The target was a DUF35 domain-containing protein from Alphaproteobacteria.

Target sequence: MKISKKIELNYNISFGKMSKWLTGLTEGFALALKCSLCEKVSFPPQKICTCGSYKNSWIKLSGVAEIVTITSGLDGNYGLVKFEGASTLTVVKLNNFKGTETFGKILKSSSQNPSIIITPTEVK

Starting minibinder: QHNVNILITIKEDDEGKVEVEVEIEFDEPDEDDYVFLTVVVEKKPDSLDVWIQVDGDLRFYTLHN

Predicted starting complex, target first:
Amino acid sequence: MKISKKIELNYNISFGKMSKWLTGLTEGFALALKCSLCEKVSFPPQKICTCGSYKNSWIKLSGVAEIVTITSGLDGNYGLVKFEGASTLTVVKLNNFKGTETFGKILKSSSQNPSIIITPTEVK
Amino acid sequence: QHNVNILITIKEDDEGKVEVEVEIEFDEPDEDDYVFLTVVVEKKPDSLDVWIQVDGDLRFYTLHN
């Protein structure tokens, strides 16, 4: 066995209010949360902002993202991207990327397994 | 608010096959409990690069033999 590692993560996070966001993914919407205190915009949305506030509002981003890094995962290609209007970087599934593209736009995902998927775009 | 424990086990065998196992435990389960989790493993000659995204929290690991 070459590698055997366990990574344990402990979170205190707010659940149960994410169905709007997941439904948005299946409809091709990039719904983010804007913190009411520091105005940071998170996508994927974080119910508790890094500033400590849990007061926020939903906003809809354009769905356009700039590619920062492309990585070849075991089950396909993924990207680290910055969505237009977001304060955070996002890991997304890449659809139909050849490796030279710099921009993508969010696609509808499966309702059975909602995920963040982008496809190449020529948005300038 | 809930406490959640996420245990991610990553193994690479001598033949280079990589397996990822994820265990998620909520301290007070609710029917609407959900965490958005993405795990990406990239195989390198001497290491595994691992990206873990939990909702809006992103972490990166490089695992060595």

Every structure and binding outcome here came from prediction, not measurement.

The first design made the binder swaps Gln1Thr and Ile6Lys. Gln1 had touched target Ile48, while Ile6, in the first strand, paired backbones with target Leu9 and lay against Tyr11. The bottom line was poorer predicted binding, so the starting binder remained the reference, the best design so far. No reliable pose emerged, though lysine's charge may have suited these largely nonpolar neighbors badly.

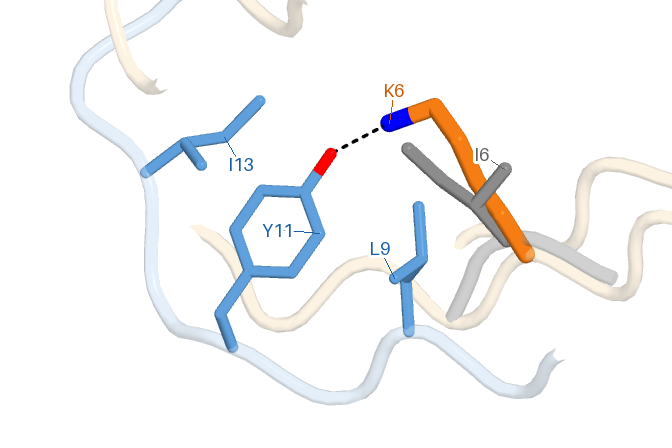
Ile6Lys near target Leu9, Tyr11 and Ile13, with the old side chain gray, the new one orange and target residues blue. Dashes in these pictures mark polar contacts in a single prediction; some don't hold up in repeat predictions, and the text doesn't count them.

Next came Ile10Tyr and Arg59Leu. Ile10 had paired backbones with target Lys5, and Arg59 had touched target Leu9 and hydrogen-bonded to Tyr11. There was reason to expect much weaker binding. The binder could not be placed reliably, so crowding by tyrosine and loss of arginine's bond were only possibilities.

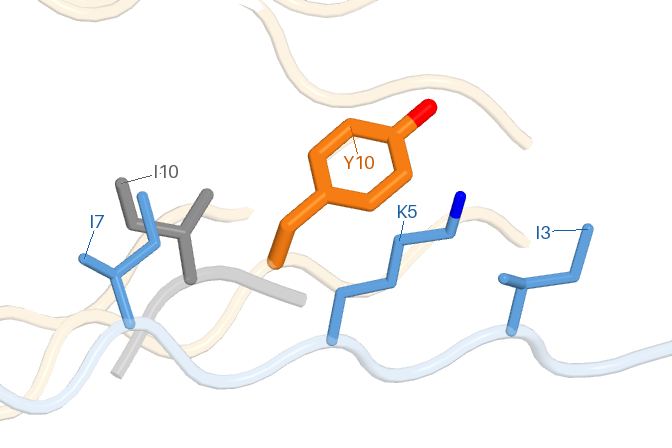
Ile10Tyr beside target Ile3, Lys5 and Ile7.

Glu12Leu was combined with Asp55Glu. Glu12 had paired backbones with target Lys2 and Ile3 and formed a salt bridge to Lys2; Asp55 had only grazed target Ile13, Pro44 and Pro45. The predicted outcome was a more stable complex, and this design became the reference. Leu12 traded the salt bridge for packing against target Ile3, and the longer Glu55 reached target Ile13. Either added contact could have helped.

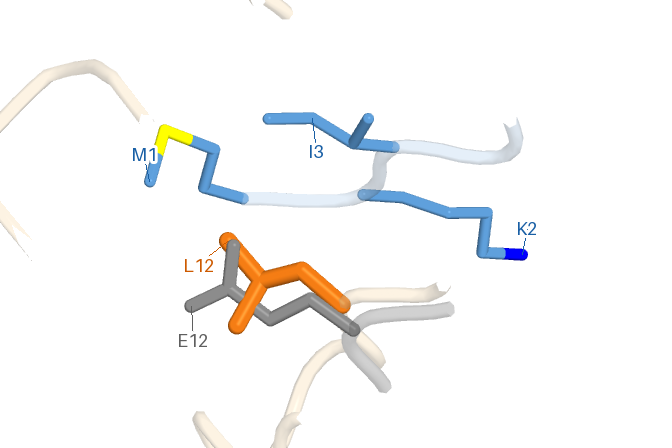
Glu12Leu beside target Met1, Lys2 and Ile3.

Asp32Glu and Phe36Leu altered a binder loop, where Asp32 had brushed target Lys17 and Phe36 had rested against target Trp21, Pro44 and Ile116. As modeled, the pair greatly impaired binding. Glu32 stayed peripheral, while Leu36 kept target Trp21 and Ile116 but lost Pro44. Leucine probably filled this hydrophobic patch less well than an aromatic ring.

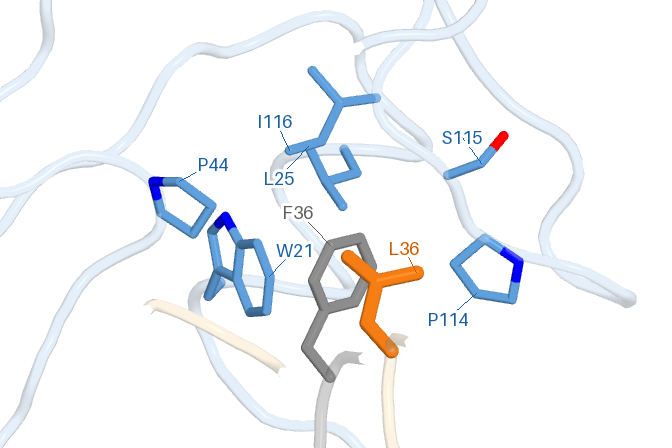
Phe36Leu among target Trp21, Leu25, Pro44 and Ile116.

Leu12Glu and Glu42Gln replaced the leucine lying on target Ile3 and a glutamate hydrogen-bonded to target Thr71 and Ser72. When they entered the reference, predicted binding declined sharply. Glu12 paired backbones with the target but no longer packed against its Ile3, and Gln42 scarcely reached target Thr71. The result fitted a preference for leucine at position 12, without isolating it.

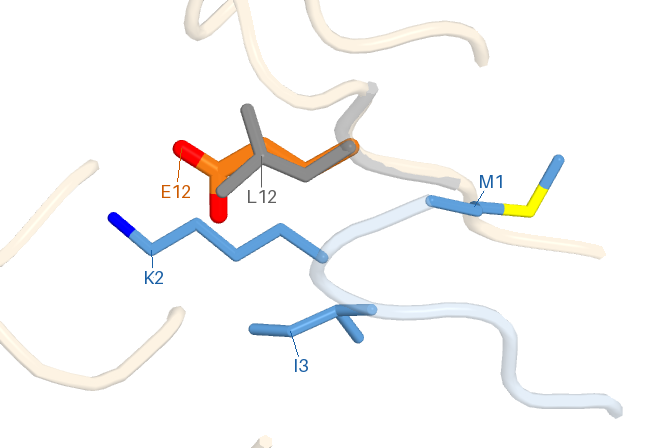
Leu12Glu beside target Met1, Lys2 and Ile3.

Ile8Met and Leu12Tyr changed residues paired with the backbones of target Ile7 and Ile3, respectively. For this variant, computed affinity fell steeply. There was no dependable pose to inspect, but flexible methionine or bulky tyrosine may have disturbed the strand pairing.

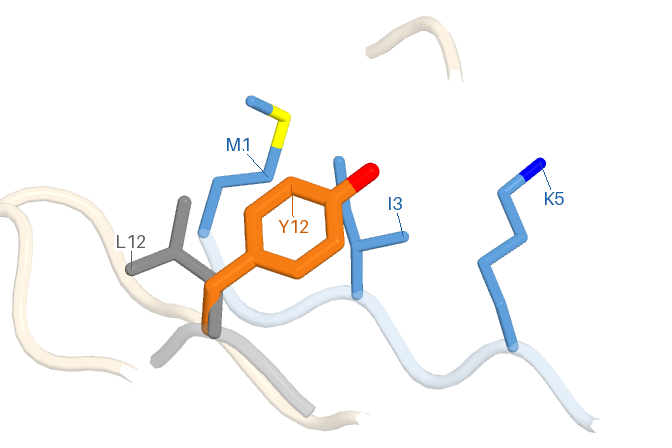
Leu12Tyr near target Met1, Ile3 and Lys5.

Ile6Tyr came with Asn65Tyr; the old residues had touched target Tyr11 and Met1, respectively. The prediction came down to poorer binding. Tyr6 kept the backbone bond to target Leu9 and the contact with Tyr11, while Tyr65 met target Lys2 and Ile3. These contacts did not explain the decline.

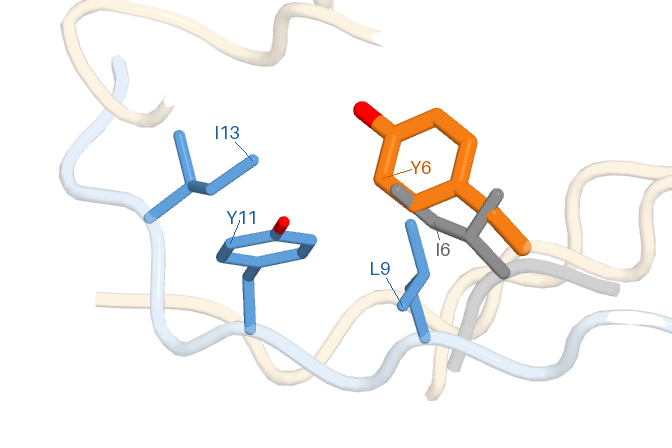
Ile6Tyr near target Leu9, Tyr11 and Ile13.

Ile6Tyr, beside target Tyr11, was then paired with Asn5Phe, which replaced a hydrogen-bond partner of target Glu8. Much weaker binding was to be expected. Tyr6 lay against target Leu9 and Tyr11, but Phe5 touched target Glu8 without bonding, and binder Asn3 and Val4 lost their bonds to target Asn10. Losing these polar links plausibly outweighed the added packing.

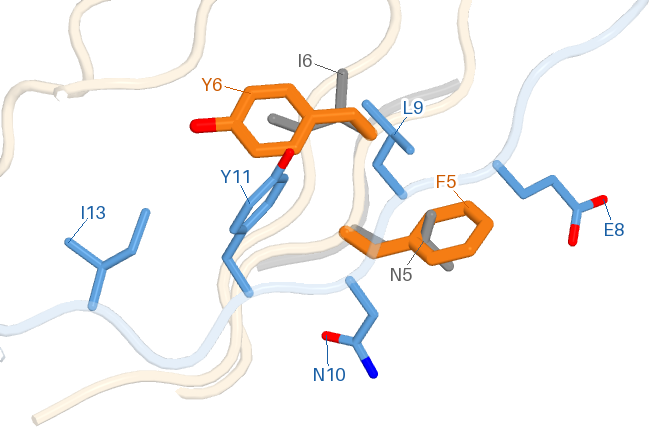
Ile6Tyr and Asn5Phe along target Glu8, Leu9, Asn10 and Tyr11.

Glu42Arg and Asn65Gln followed. Glu42 had bonded to target Thr71 and Ser72, and Asn65 had touched target Met1. The computed outcome was a stabilized complex, and both swaps joined the reference. Arg42 hardly touched its old partners, Gln65 met target Lys2, and binder Leu7, Trp51 and Glu55 gained contacts with target Lys6, Gly79 and Gln46, respectively. The benefit may have been indirect, and Glu42's hydrogen bonds appeared dispensable.

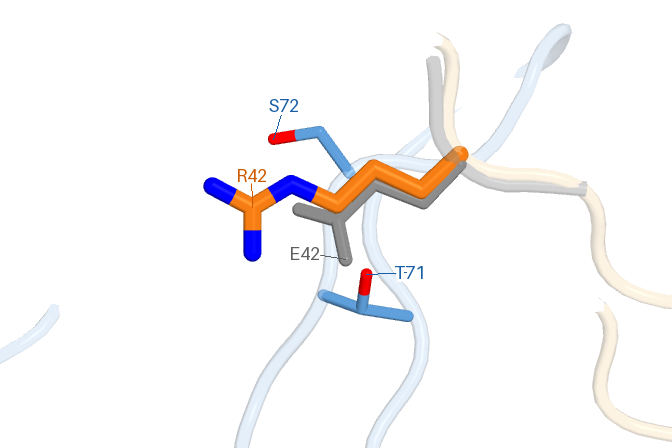
Glu42Arg beside target Thr71 and Ser72.

Asp14Asn and Val54Ile changed a residue bonded to the backbone of target Met1 and another resting on target Tyr11. In the model they enhanced binding, giving a new reference. Asn14 kept its bond, while Ile54 kept the packing and added a hydrogen bond from its backbone to target Tyr11. Binder Val4 also settled against that ring, suggesting that the slightly larger isoleucine tightened the local fit.

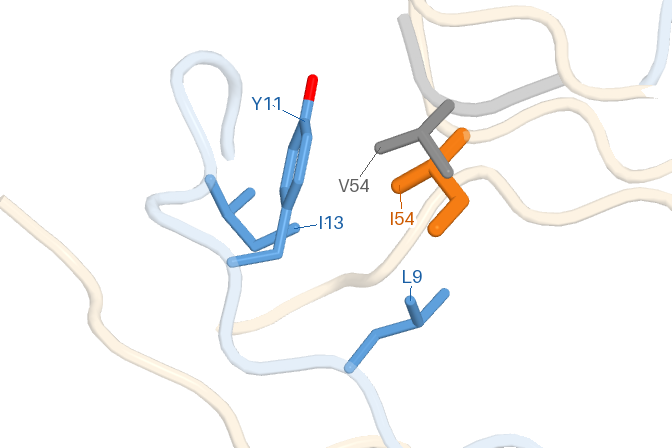
Val54Ile near target Leu9, Tyr11 and Ile13.

Leu7Asp and Leu12Trp replaced leucines that had lain against target Lys6 and Glu8, and Lys2 and Ile3, respectively. With both introduced, predicted binding dropped markedly. Asp7 formed a salt bridge with target Lys6 but approached the like-charged Glu8, and Trp12 kept target Ile3 while losing Lys2. Repulsion, excess bulk or both could have been responsible.

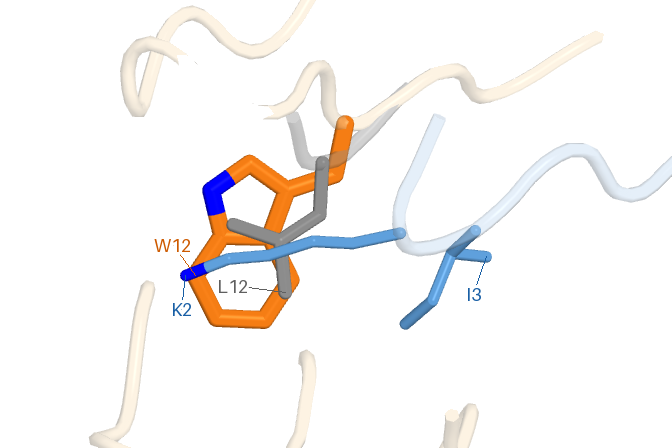
Leu12Trp beside target Lys2 and Ile3.

Asp32Gly was tried with Ile54Leu. By now Asp32 had hydrogen bonds to the backbones of target Lys17 and Met18, while Ile54 engaged target Tyr11. This variant's modeled affinity was far lower. Gly32 made no lasting contact, and Leu54 touched target Tyr11 without the hydrogen bond. A loosened loop was a likely cause, though leucine's different branching may also have mattered.

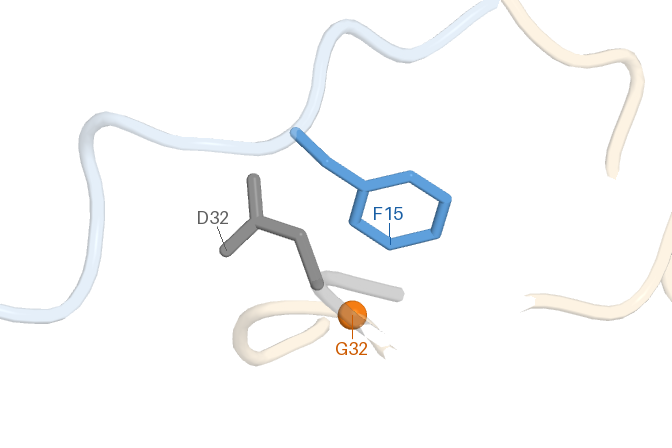
Asp32Gly near target Phe15, with the old binder laid onto the new pose.

Val4Tyr accompanied Asp13Glu. Val4 had nestled against target Tyr11 and Ile13, whereas Asp13 had only skimmed target Met1 and Lys2. The upshot was far poorer predicted binding. Glu13 stayed marginal, Tyr4 kept its backbone pairing but lost the packing against target Tyr11, and binder Asp32 lost contacts too. The ring was perhaps too large for valine's place.

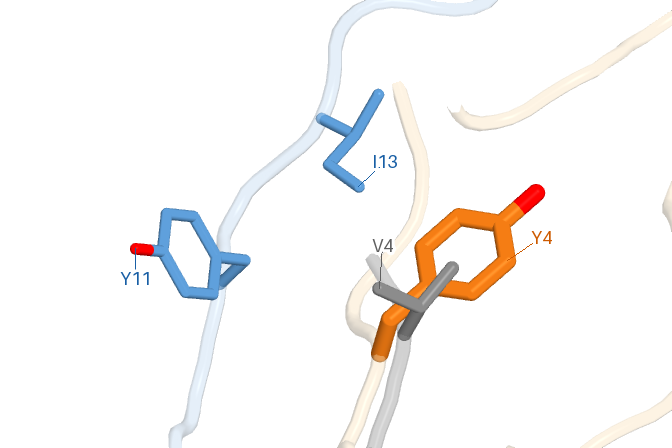
Val4Tyr near target Tyr11 and Ile13, with the old binder laid onto the new pose.

Thr9Tyr and Ile10Trp changed neighbors that had touched target Lys6 and paired with target Lys5, respectively. There were grounds to expect much weaker binding. No trustworthy pose resulted. Threonine and isoleucine branch near the backbone and favor strands, so large rings in their place may have spoiled the pairing.

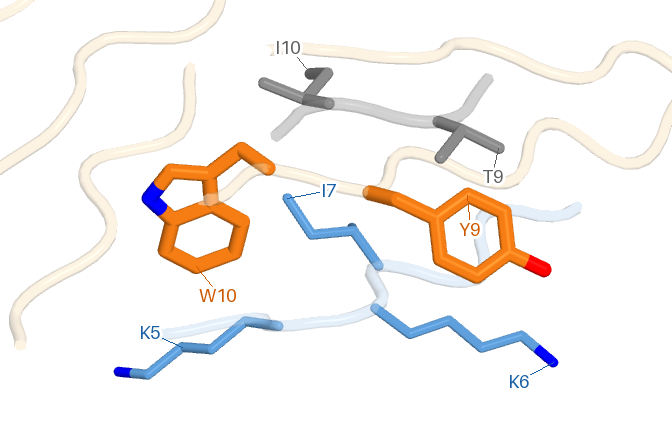
Ile10Trp and Thr9Tyr along target Lys5, Lys6 and Ile7.

Asn3Asp and Thr9Trp replaced a hydrogen-bond partner of target Asn10 and the threonine on target Lys6. The predicted result was a greatly destabilized complex. Asp3 bonded to target Asn12 instead, Trp9 still touched target Lys6, and binder His2 and Val4 lost hydrogen bonds. Either swap might have nudged the strand out of position.

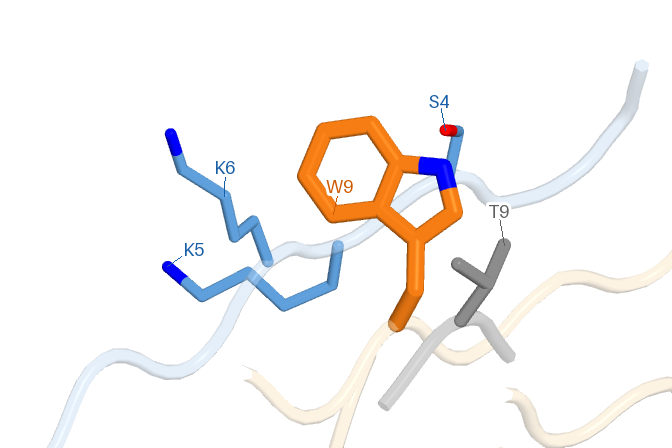
Thr9Trp beside target Ser4, Lys5 and Lys6.

Gln1Asp was paired with Asn14Asp. Gln1 had lightly brushed target Asn12 and Ile13, and Asn14 had bonded to target Met1. Modeled binding appeared essentially unaffected, and the reference stood. Asp1 rested on target Asn12, and Asp14 kept the bond to target Met1. This tolerance suggested that Val54Ile had contributed more than Asp14Asn to their shared gain.

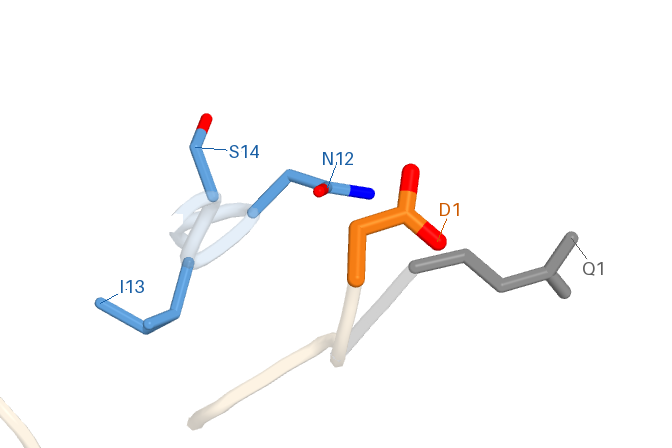
Gln1Asp near target Asn12, Ile13 and Ser14.

His2Asp and Glu55Val came next. His2 had bonded to target Asn12 and Ile13; Glu55 had bonded to the backbones of target Ser14 and Phe15 and touched Ile13 and Trp21. Once they were introduced, computed binding declined steeply. Asp2 lost the bond to target Asn12, and Val55 barely reached the target. Valine's short, nonpolar side chain could not replace glutamate's bonds, which probably contributed.

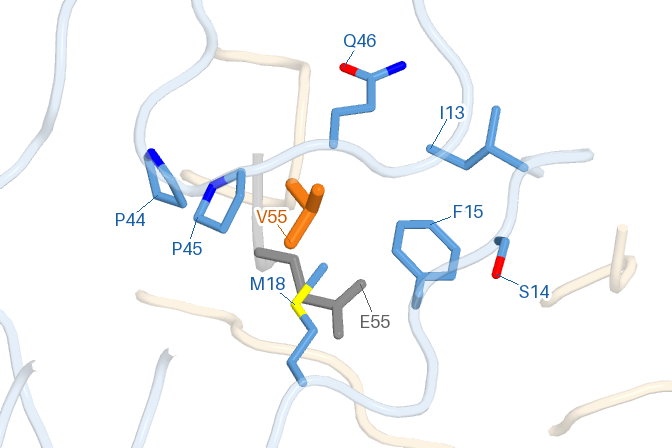
Glu55Val near target Ile13, Ser14, Phe15, Pro45 and Gln46.

Ile6Gly and Lys11Pro altered the first strand, where Ile6 had paired with target Leu9 and Lys11 had touched target Met1 and Ser4. Predicted affinity for this variant was far lower, and no reliable pose was found. Glycine is very flexible and proline lacks a backbone amide hydrogen, so either could have undermined the strand.

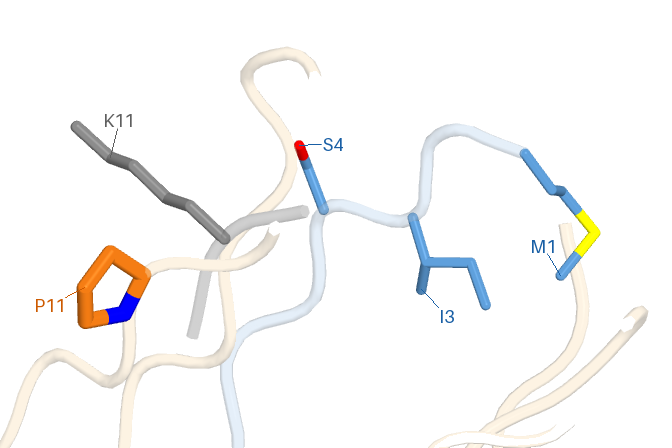
Lys11Pro near target Met1, Ile3 and Ser4.

Val41Ala was combined with Leu63Thr. Val41 had grazed target Ser72, Gly73 and Leu74, and Leu63 had leaned on target Ile3 and Lys5. The bottom line was much poorer predicted binding. The pose was uncertain, but smaller side chains may have weakened hydrophobic packing at the interface or within the binder.

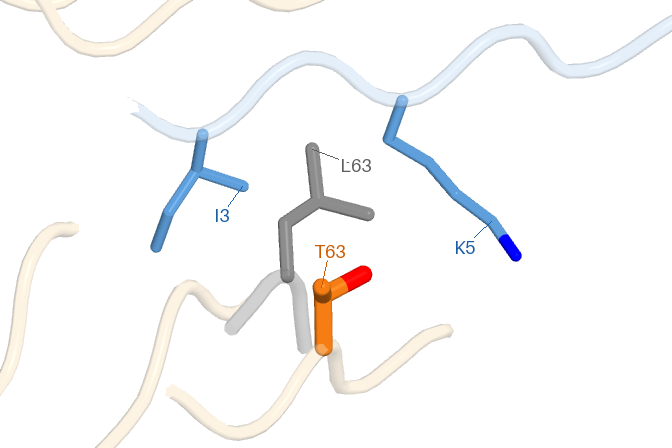
Leu63Thr beside target Ile3 and Lys5.

The best design overall carried Glu12Leu, Asp14Asn, Glu42Arg, Val54Ile, Asp55Glu and Asn65Gln, and was predicted to bind far better than the start.

Final sequence: QHNVNILITIKLDNEGKVEVEVEIEFDEPDEDDYVFLTVVVRKKPDSLDVWIQIEGDLRFYTLHQ

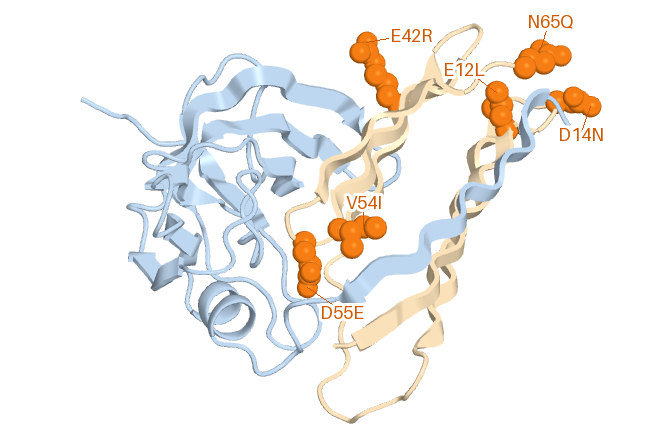
The final complex, with the target pale blue, the binder pale orange and the changed side chains as orange spheres.

The predictions favored a binder whose residues 2 to 12 paired as a strand with target Ile13 back to Lys2. Along that strand they favored moderately sized aliphatic side chains at Val4, Ile6, Leu7, Ile8, Ile10 and Leu12, and small polar ones at Asn3, Asn5 and Thr9. Elsewhere, binder Ile54 fitted target Tyr11, Leu63 covered target Ile3, and aromatic Phe36 filled the patch around target Trp21 and Ile116. Binder Trp51, never varied, lay on target Leu80 and Val91. The binder's acidic Asp32 and Glu55 hydrogen-bonded to the target's backbone between Ser14 and Met18.

Because swaps always came in pairs, each preference remained an inference. The predictions disfavored designs that put large aromatic rings, glycine or proline into the pairing strand, placed an acid beside target Glu8, or trimmed the binder's side chains at positions 32, 36, 55 and 63.